Substitutions in a minibinder against a GNAT family acetyltransferase

The target was a GNAT family acetyltransferase from Actinomycetes, or possibly one domain of it.

Target sequence: MRIRGVSTADWDAVAALEAAEYGPRGLSEGRTALESRGGASPSTCFTLHHEHRLAGYLLAFPYPPDRCPDLLRPQRTVHRSDNLHLHDIVVAEDLRGRGYGRTLLHHLSATARAAGYRWISLVAVSGMDTFWAAHGYRPRTGVTPPPHYGGDAVYMSKPIRKGHPHGAQ

Starting binder sequence: DDDDDDDLSEAQQEFIAQAAVLAVEKVEEEYGPNEDKKYEINWDFELKGDEFVVIVNVLITDEDGEEEKTIKFVFNLDSGEPVQQ

Here is the predicted structure of the unmutated complex.
């Protein structure tokens, strides 16, 4: 099992997984928007490969806290923030139940610590807020995701904890 | 745990993440925002014996066409943290 950044050759497979997962729910963005997100922060976007197959991917980028990316438009601005927004995580349906989602999330946490982020945020869709709460994310009251995320969407945030970080004293 | 061939340990994930962040940040110092050129950056890694190599690819696009560059960062595996050689 191999984790790496998203290469140019990966985007067709990433877009196909995204469409399969989110297309039926009307949440799919299309390839151009996905590429714009990956380009915003290459070190925080990954693919996971199993025997040369794309098993899953994760797209995250710095974004202002308490704000949701616009799903209807490509991302044009590279934000400076200590908040890392987890935008998208998908595991191929026939490869679920193998711990690949956990591997992607662990790598995100390790990357966020290494890069000095203080928070990870996300928008829980399709009733997944309970799942993310079990992973330490808490809803941010007063933050309402735009309607195109769906009526049950919840903006959530989690602090990044470093054991004894440099200059913490 | 002796048949767990696809799980990455927390230490392994920390090493990969630290090395990738260091390598990409270094490349971004040279290939940062530019009004005349677009930079598309990706990264991968490979193990060469006792060395961990991060490979950063940069696709450079301007009005004249496209150019690709590959920049390699070598890290020592002997420490619990990536130490660039």
């Amino acid at each position: 099992m191999r984790i790496r950044g998203v290469s140019t050759a990966d985007w067709d497979a990433v877009a196909a997984l995204e469409a399969a997962e989110y297309g039926p729910r009307g949440l799919s963005e299309g390839r151009t928007a996905l590429e714009s997100r990956g380009g915003a922060s290459p070190s925080t976007c990954f693919t996971l490969h199993h025997e040369h197959r794309l098993a899953g991917y994760l797209l995250a980028f710095p974004y202002p806290p308490d704000r949701c990316p616009d799903l209807l438009r490509p991302q044009r601005t590279v934000h400076r923030s200590d908040n890392l927004h987890l935008h998208d995580i998908v595991v191929a349906e026939d490869l679920r139940g193998r711990g690949y989602g956990r591997t992607l999330l662990h790598h995100l946490s390790a990357t966020a610590r290494a890069a000095g982020y203080r928070w990870i945020s996300l928008v829980a869709v399709s009733g997944m807020d309970t799942f993310w709460a079990a992973h330490g994310y808490r809803p941010r009251t007063g933050v309402t995701p735009p309607p195109h995320y769906g009526g049950d969407a919840v903006y959530m945030s989690k602090p990044i904890r470093k054991g004894h970080p440099h200059g913490a004293q | 745990d002796d048949d767990d061939d696809d799980d990455l340990s927390e230490a392994q994930q920390e090493f990969i993440a630290q090395a990738a962040v260091l390598a990409v940040e270094k490349v971004e110092e040279e290939y940062g925002p530019n009004e005349d050129k677009k930079y598309e950056i990706n990264w991968d890694f490979e193990l060469k014996g006792d060395e961990f190599v991060v490979i950063v690819n940069v696709l450079i696009t301007d009005e004249d066409g496209e150019e690709e560059k590959t920049i390699k960062f070598v890290f020592n595996l002997d420490s619990g943290e990536p130490v660039q050689q």

All structures and binding outcomes described here were predicted by computer, and none was measured.

The first variant changed the binder's Asp6 to Trp, Asn42 to Val and Glu46 to Asp. Asp6, in the N-terminal loop, had grazed target Met1. In the first strand, Asn42 had rested on target Ser7, while Glu46 had no stable partner. With these substitutions, the target was predicted to find the binder a looser partner, and the starting design was kept. The pose shifted, Trp6 only brushed target Met1 and Arg2, and Val42 stayed on Ser7. A nonpolar side chain may have suited that polar neighbour less well.

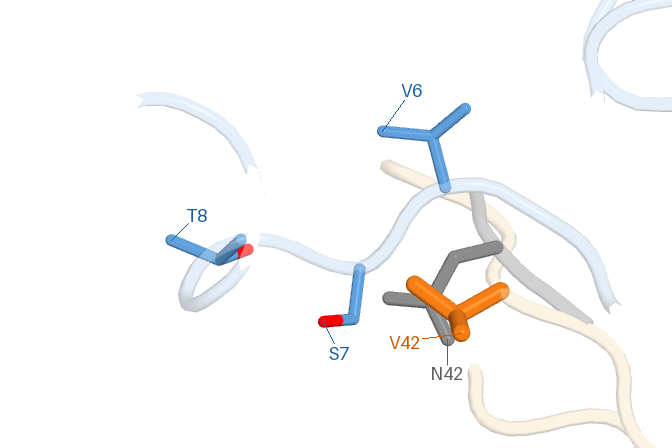
Asn42 to Val beside target Val6, Ser7 and Thr8, with the old side chain gray, the new one orange and target residues blue. Here and below, any dashes link polar atoms that lie close in one sampled model; the text counts only contacts that most of the models share.

The next variant changed Asp5 to Leu, Gln13 to Arg and Gly80 to Lys. Gln13, in the first helix, had lain against target His106, and the two loop residues had made no lasting contact. Upon substitution, the modelled complex formed more readily, and this became the best design so far. Leu5 packed against target Met1 and Ile3 and made a backbone hydrogen bond with Met1. Nearby, Asp3 gained a salt bridge to target Arg2, and Asp4 a hydrogen bond to the Met1 backbone. Arg13 only skimmed Met1 and Lys80 had no partner, so a hydrophobic anchor for the acidic loop was the likeliest explanation.

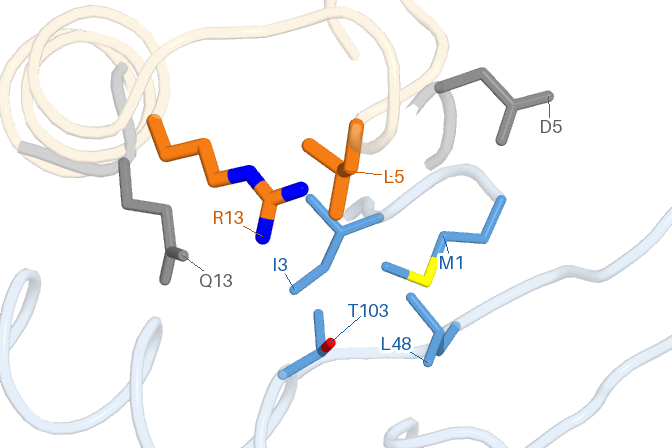
Asp5 to Leu and Gln13 to Arg near target Met1, Ile3, Leu48 and Thr103, with the old binder laid onto the new pose.

Asp4 to Met and Leu5 to Tyr then altered the loop residues that held target Met1. They came with Val21 to Ser, at a helix position that had nestled against target Thr111, Ala114 and Ala115. The variant was expected to bind far worse and was set aside. Tyr5 kept contact with target Met1 and Ile3, reached Thr103 and hydrogen-bonded to His107. However, Met4 found no partner, Ser21 hardly reached the target, and the Asp3 salt bridge disappeared. Serine was probably too small and polar for the patch that valine had covered.

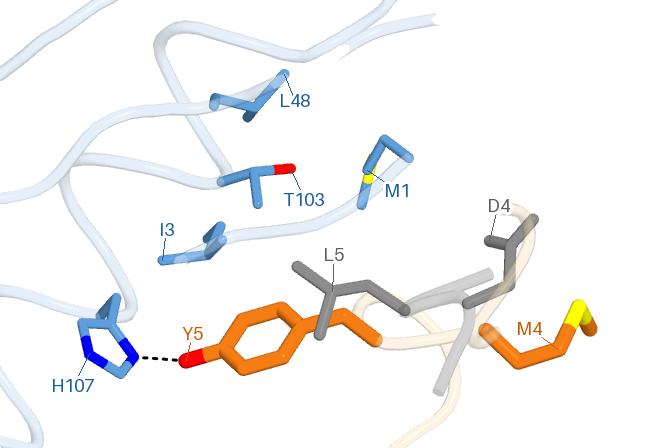
Leu5 to Tyr and Asp4 to Met near target Met1, Ile3, Leu48, Thr103 and His107.

Asp4 to Met was next combined with Ala17 to Met and Val21 to Trp. Asp4 had bonded to the target's Met1 backbone, while Ala17 and Val21 had faced the target helix at Ala110 and around Thr111, respectively. What followed for predicted binding was severe impairment, and the variant was dropped. It could not be placed reliably on the target. The bulky side chains may have held the two helices apart.

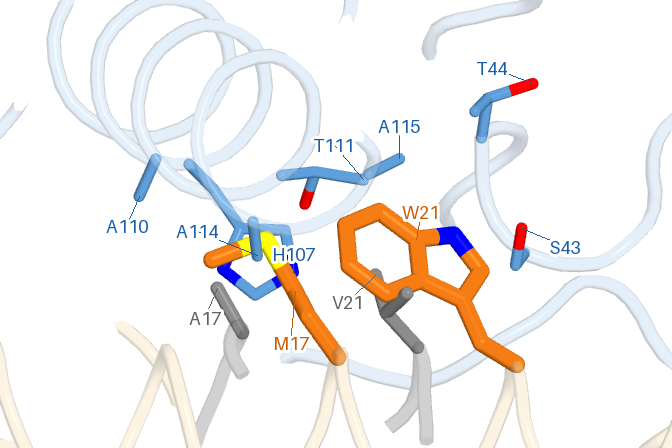
Val21 to Trp and Ala17 to Met, laid onto the earlier design's pose, near target Ser43, Thr111 and Ala114.

Another variant changed Asp4 to Lys, Arg13 to Tyr and Ile41 to Leu. Asp4 had bonded to target Met1, Arg13 had brushed it, and the strand residue Ile41 had rested on target Pro42. The computed complex was much weaker, so none was retained. Leu41 still met Pro42 and Tyr13 grazed target Ile3, Thr103 and His107, but Lys4 had no stable contact. The Asp3 salt bridge, the Leu5 backbone bond and the packing of Val21 on target Thr111 were lost. A positive charge near target Arg2 may have unsettled the loop.

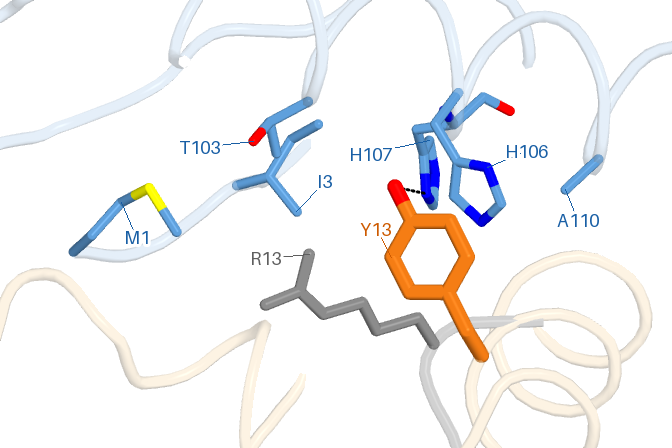
Arg13 to Tyr near target Met1, Ile3, Thr103, His106, His107 and Ala110.

Leu5 to Arg was then introduced with Ile16 to Leu and Glu40 to Asp. Leu5 had gripped target Met1 and Ile3, whereas Ile16 in the helix and Glu40 in the strand had lightly touched target His107 and Thr8, respectively. The model estimated that binding changed little, and the best design so far stood. Arg5 and Asp40 had no steady partners, the Asp3 salt bridge broke, and Phe45 left target Ile3. Leu16 packed more fully on His107 and may have compensated. In this combination, at least, Leu5 was dispensable.

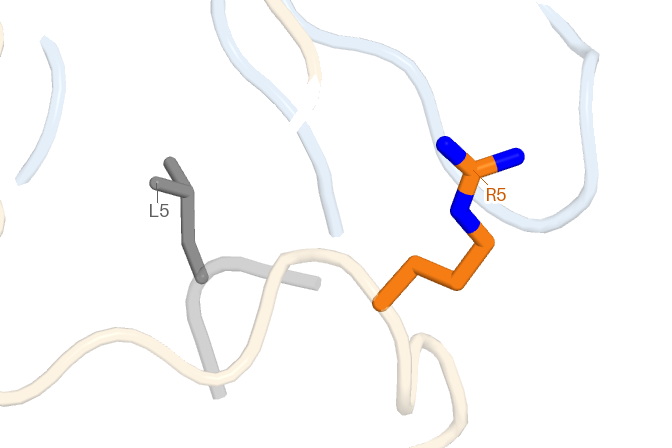
Leu5 to Arg, with the old binder laid onto the new pose and no target residue close enough to draw.

The following variant changed Glu14 to Gln, Val21 to Asn and Asp44 to Pro. Glu14 in the helix and Asp44 in the strand had formed salt bridges with target Arg113 and Arg2, respectively, and Val21 had covered the patch around target Ala114. The target was predicted to find this a far looser partner, and it was discarded. No trustworthy pose emerged. Removing both charges, placing an amide on a largely nonpolar patch and putting proline in a strand could each have contributed.

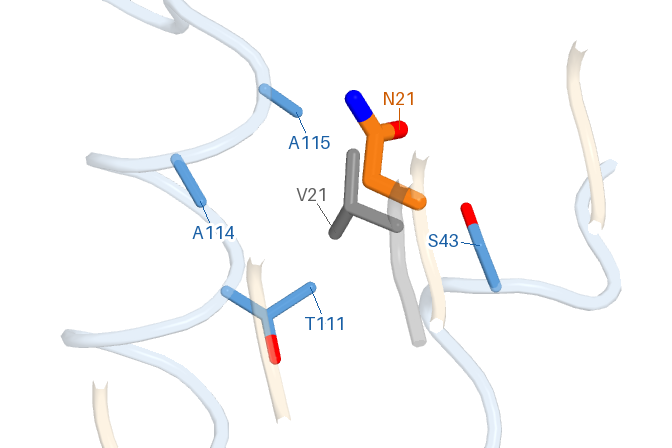
Val21 to Asn, laid onto the earlier design's pose, near target Ser43, Thr111, Ala114 and Ala115.

Ala17 to Tyr, Ile41 to Arg and Phe45 to Gln were tested together. These residues had packed on target Ala110, Pro42 and Ile3, respectively, and Phe45 had also made a backbone hydrogen bond to target Arg2. In the prediction, the complex formed far less readily, and the variant went no further. Its position on the target was uncertain. Tyrosine may have crowded the helices, while the other two substitutions replaced hydrophobic contacts with polar groups.

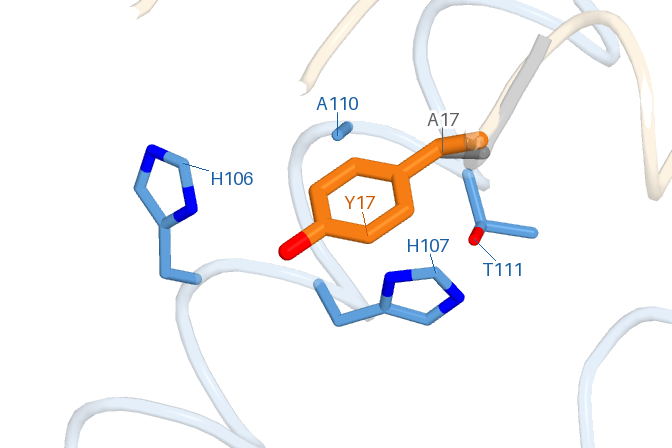
Ala17 to Tyr, laid onto the earlier design's pose, near target His106, His107, Ala110 and Thr111.

Next came Leu5 to Val, Glu14 to Asp and Glu46 to Leu. Leu5 had lain on target Met1 and Ile3, Glu14 had met target Ala110 and Arg113, and Glu46 had grazed target Arg2. This variant was expected to bind worse and was not kept. Val5 only brushed Met1 and Arg2, Leu46 remained marginal, and Asp14 hydrogen-bonded to target His106 in place of the salt bridge. Asp3 and Asp4 lost their bonds, and Phe45 left Ile3. The shorter side chains probably loosened both loop and helix.

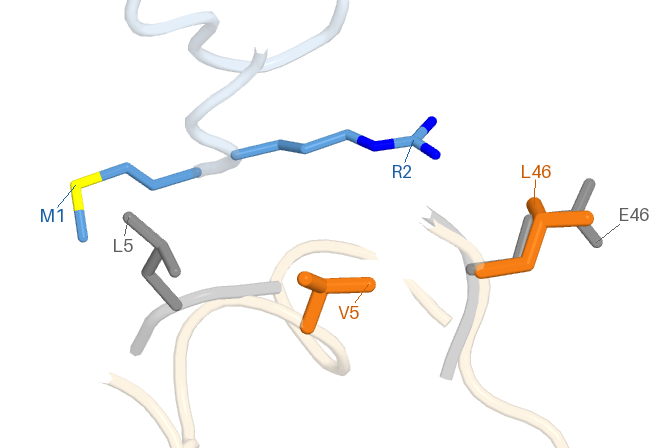
Leu5 to Val and Glu46 to Leu near target Met1 and Arg2, with the old binder laid onto the new pose.

Glu10 to Ile, Ala11 to Val and Val21 to Pro all fell in the binder's first helix. Glu10 had skimmed target His106, Ala11 had no lasting contact, and Val21 had packed on target Thr111, Ala114 and Ala115. The computed consequence was a large impairment of binding, and the variant was rejected. The model found no dependable pose. Proline cannot donate a backbone hydrogen bond and probably distorted the helix where it met the target.

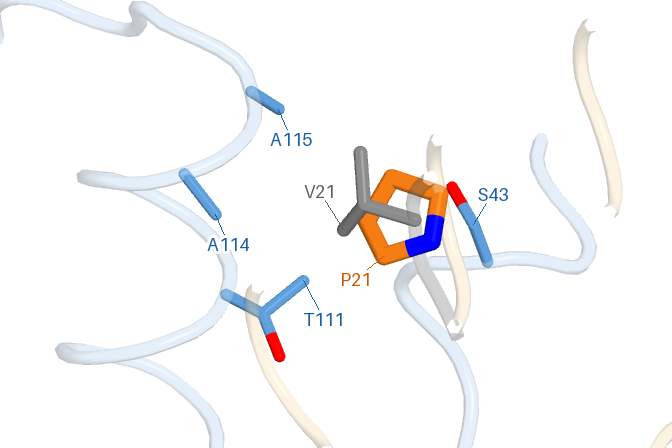
Val21 to Pro, laid onto the earlier design's pose, near target Ser43, Thr111, Ala114 and Ala115.

A further variant changed Leu5 to Ile, Ala17 to Gly and Gln18 to Met. Leu5 had held target Met1 and Ile3, while Ala17 and Gln18 had leaned on target Ala110 and Ala114, respectively. The predicted complex was much weaker, leaving the best design so far unchanged. Again the pose was unresolved. Glycine removed a packing methyl group and tends to destabilize helices, although its effect was not isolated.

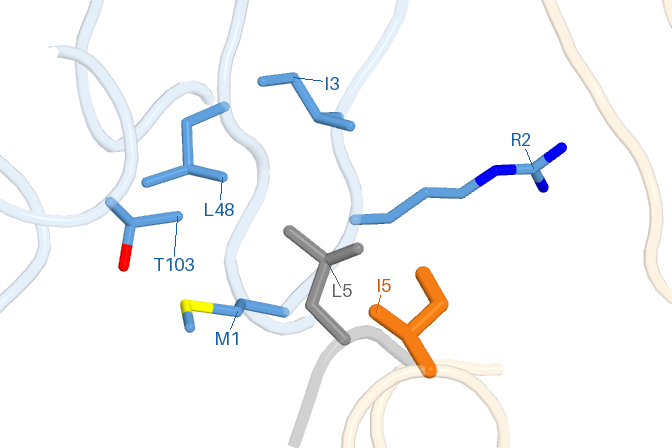
Leu5 to Ile, laid onto the earlier design's pose, near target Met1, Arg2, Ile3, Leu48 and Thr103.

Asp4 to Phe and Leu5 to Lys replaced the loop residues bound to target Met1, and Val24 to Thr replaced a helix residue resting on target Ser43. The model estimated that they greatly diminished binding, and they were abandoned. Thr24 kept its contact, Ala17 reached target Thr111 and Glu40 bonded to target Thr8. Neither Phe4 nor Lys5 engaged the target, however, and the Asp3 salt bridge and the packing of Phe45 on target Ile3 vanished. Since a positive charge at position 5 had been tolerated before, the lost hydrogen bond at position 4 was the more likely cause.

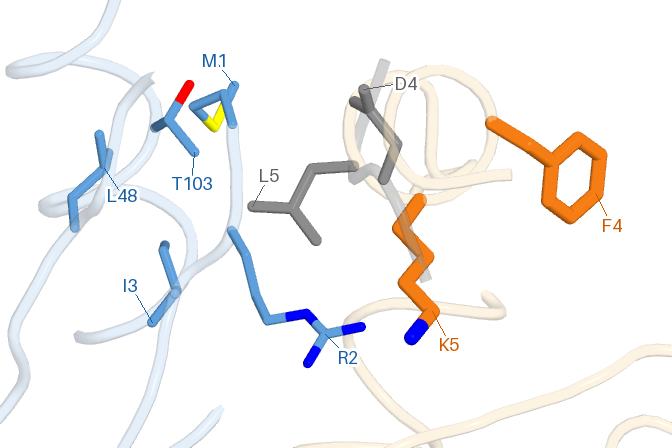
Leu5 to Lys and Asp4 to Phe near target Met1, Arg2, Ile3, Leu48 and Thr103.

Asp4 to Asn was then combined with Gln18 to Ala and Asn42 to Ser. The old residues had contacted target Met1, Ala114 and Ser7, respectively. The target was predicted to find this variant a tighter partner, and it became the best design so far. Asn4 made a backbone hydrogen bond with Met1, packed on target Arg2 and bonded to the target's Ile3 backbone. Asp3 exchanged its salt bridge for a bond to the Met1 backbone, and Asp2 gained packing and a hydrogen bond at target His52. Ser42 stayed on Ser7, and Ala18 hardly touched Ala114. The gain probably arose in the loop, where asparagine kept aspartate's size but could donate as well as accept hydrogen bonds.

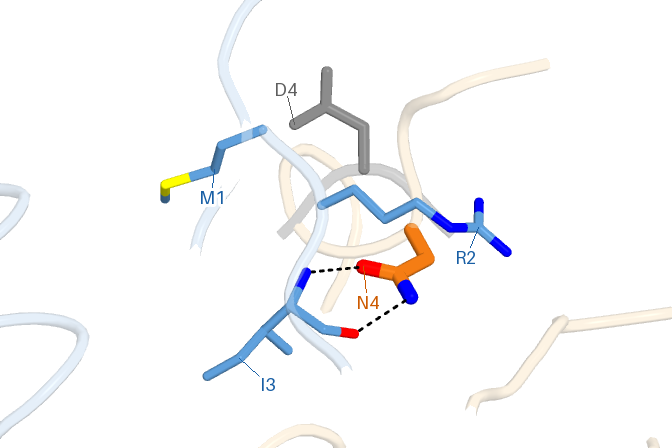
Asp4 to Asn beside target Met1, Arg2 and Ile3.

From this design, Asp3 to Ser, Lys38 to Ile and Glu81 to Lys were made. Only Asp3 had a steady contact, its bond to the target's Met1 backbone. The modelled complex formed far less readily, and the variant was put aside. Ser3 and Lys81 had no partners, and Ile38 grazed target Thr8. The pose shifted, adding contacts at target Ser7, Pro42 and Thr111, but Asp2 left target His52 and Asn4 lost its backbone bond to Met1. Asp3 may have helped hold the whole loop in place.

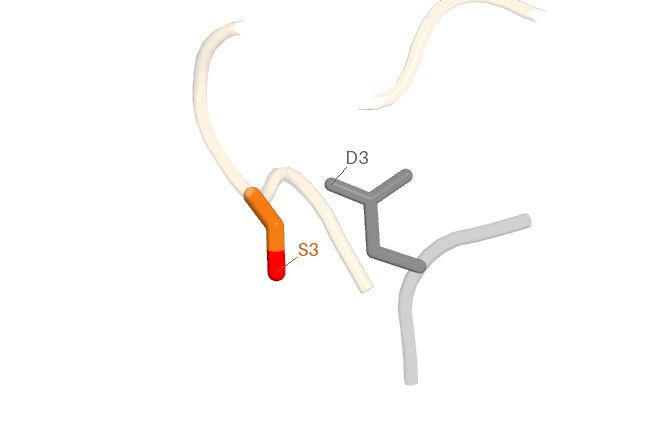
Asp3 to Ser, with the old binder laid onto the new pose and no target residue close enough to draw.

Glu81 to Lys was also tried with Glu14 to Asp and Phe75 to Trp. Glu14 had packed on target Ala110 and paired with target Arg113, while neither Glu81 nor Phe75, in the third strand, had a stable partner. The variant was expected to bind far worse and was not adopted. Asp14 kept the salt bridge but not the packing, and Trp75 and Lys81 made no lasting contact. The pose shifted, gaining contacts at target Thr8, Gly39 and Thr111, while Asp2 and Asp3 lost their hold. The shorter acid may have contributed, but the contacts did not fully explain so large a loss.

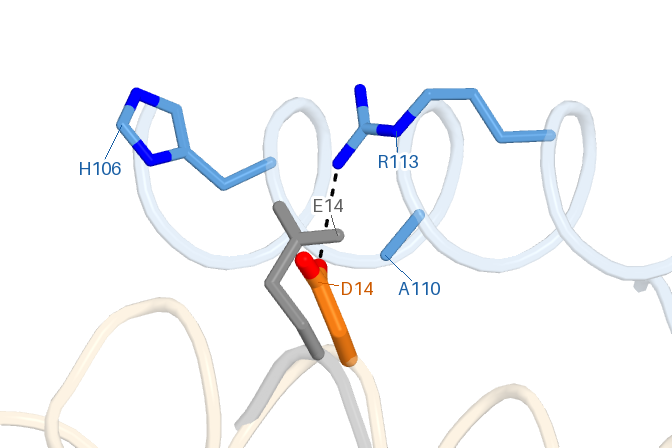
Glu14 to Asp near target His106, Ala110 and Arg113.

The best design overall carried Asp4 to Asn, Asp5 to Leu, Gln13 to Arg, Gln18 to Ala, Asn42 to Ser and Gly80 to Lys. Its interface was modelled with confidence, and its predicted binding was far better than that of the starting design.

Final binder sequence: DDDNLDDLSEAQREFIAAAAVLAVEKVEEEYGPNEDKKYEISWDFELKGDEFVVIVNVLITDEDGEEEKTIKFVFNLDSKEPVQQ

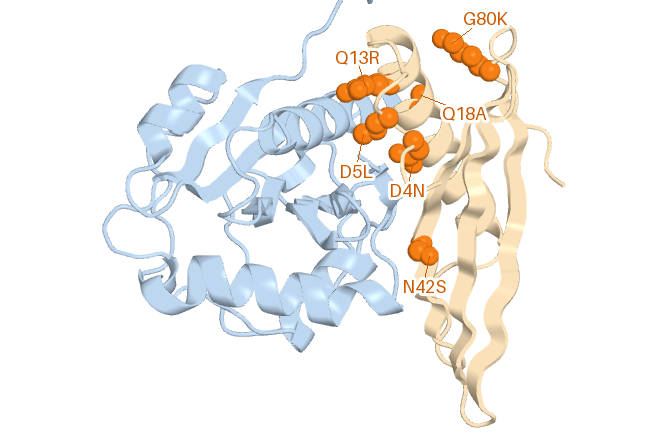
The final complex, with the target pale blue, the binder pale orange and side chains that differ from the start as orange spheres.

Because substitutions always came in groups, the preferences at single positions remained inferences. In the binder's N-terminal loop, the predictions favored hydrogen bonding to the target's first residues, with Asp3 retained and a small polar residue, preferably Asn, at position 4. Leucine at position 5 suited target Met1 and Ile3 but was not essential. Against the target helix, they favored Glu14 to reach Ala110 and Arg113, a compact Ala17, and a modest hydrophobic Val21 on Thr111, Ala114 and Ala115.

In the binder's strand, the favored design had hydrophobic Ile41 and Phe45 on target Pro42 and Ile3, polar Ser42 on target Ser7, and acidic Asp44 and Glu46 paired with target Arg2. Trp43, which was never varied, lay on target Arg4, Gly5 and Phe46 and made a backbone hydrogen bond with Gly5. The predictions argued against long or bulky side chains at position 4, shortening or neutralizing Glu14, enlarging Ala17 or reducing it to glycine, and placing polar residues, tryptophan or proline at position 21.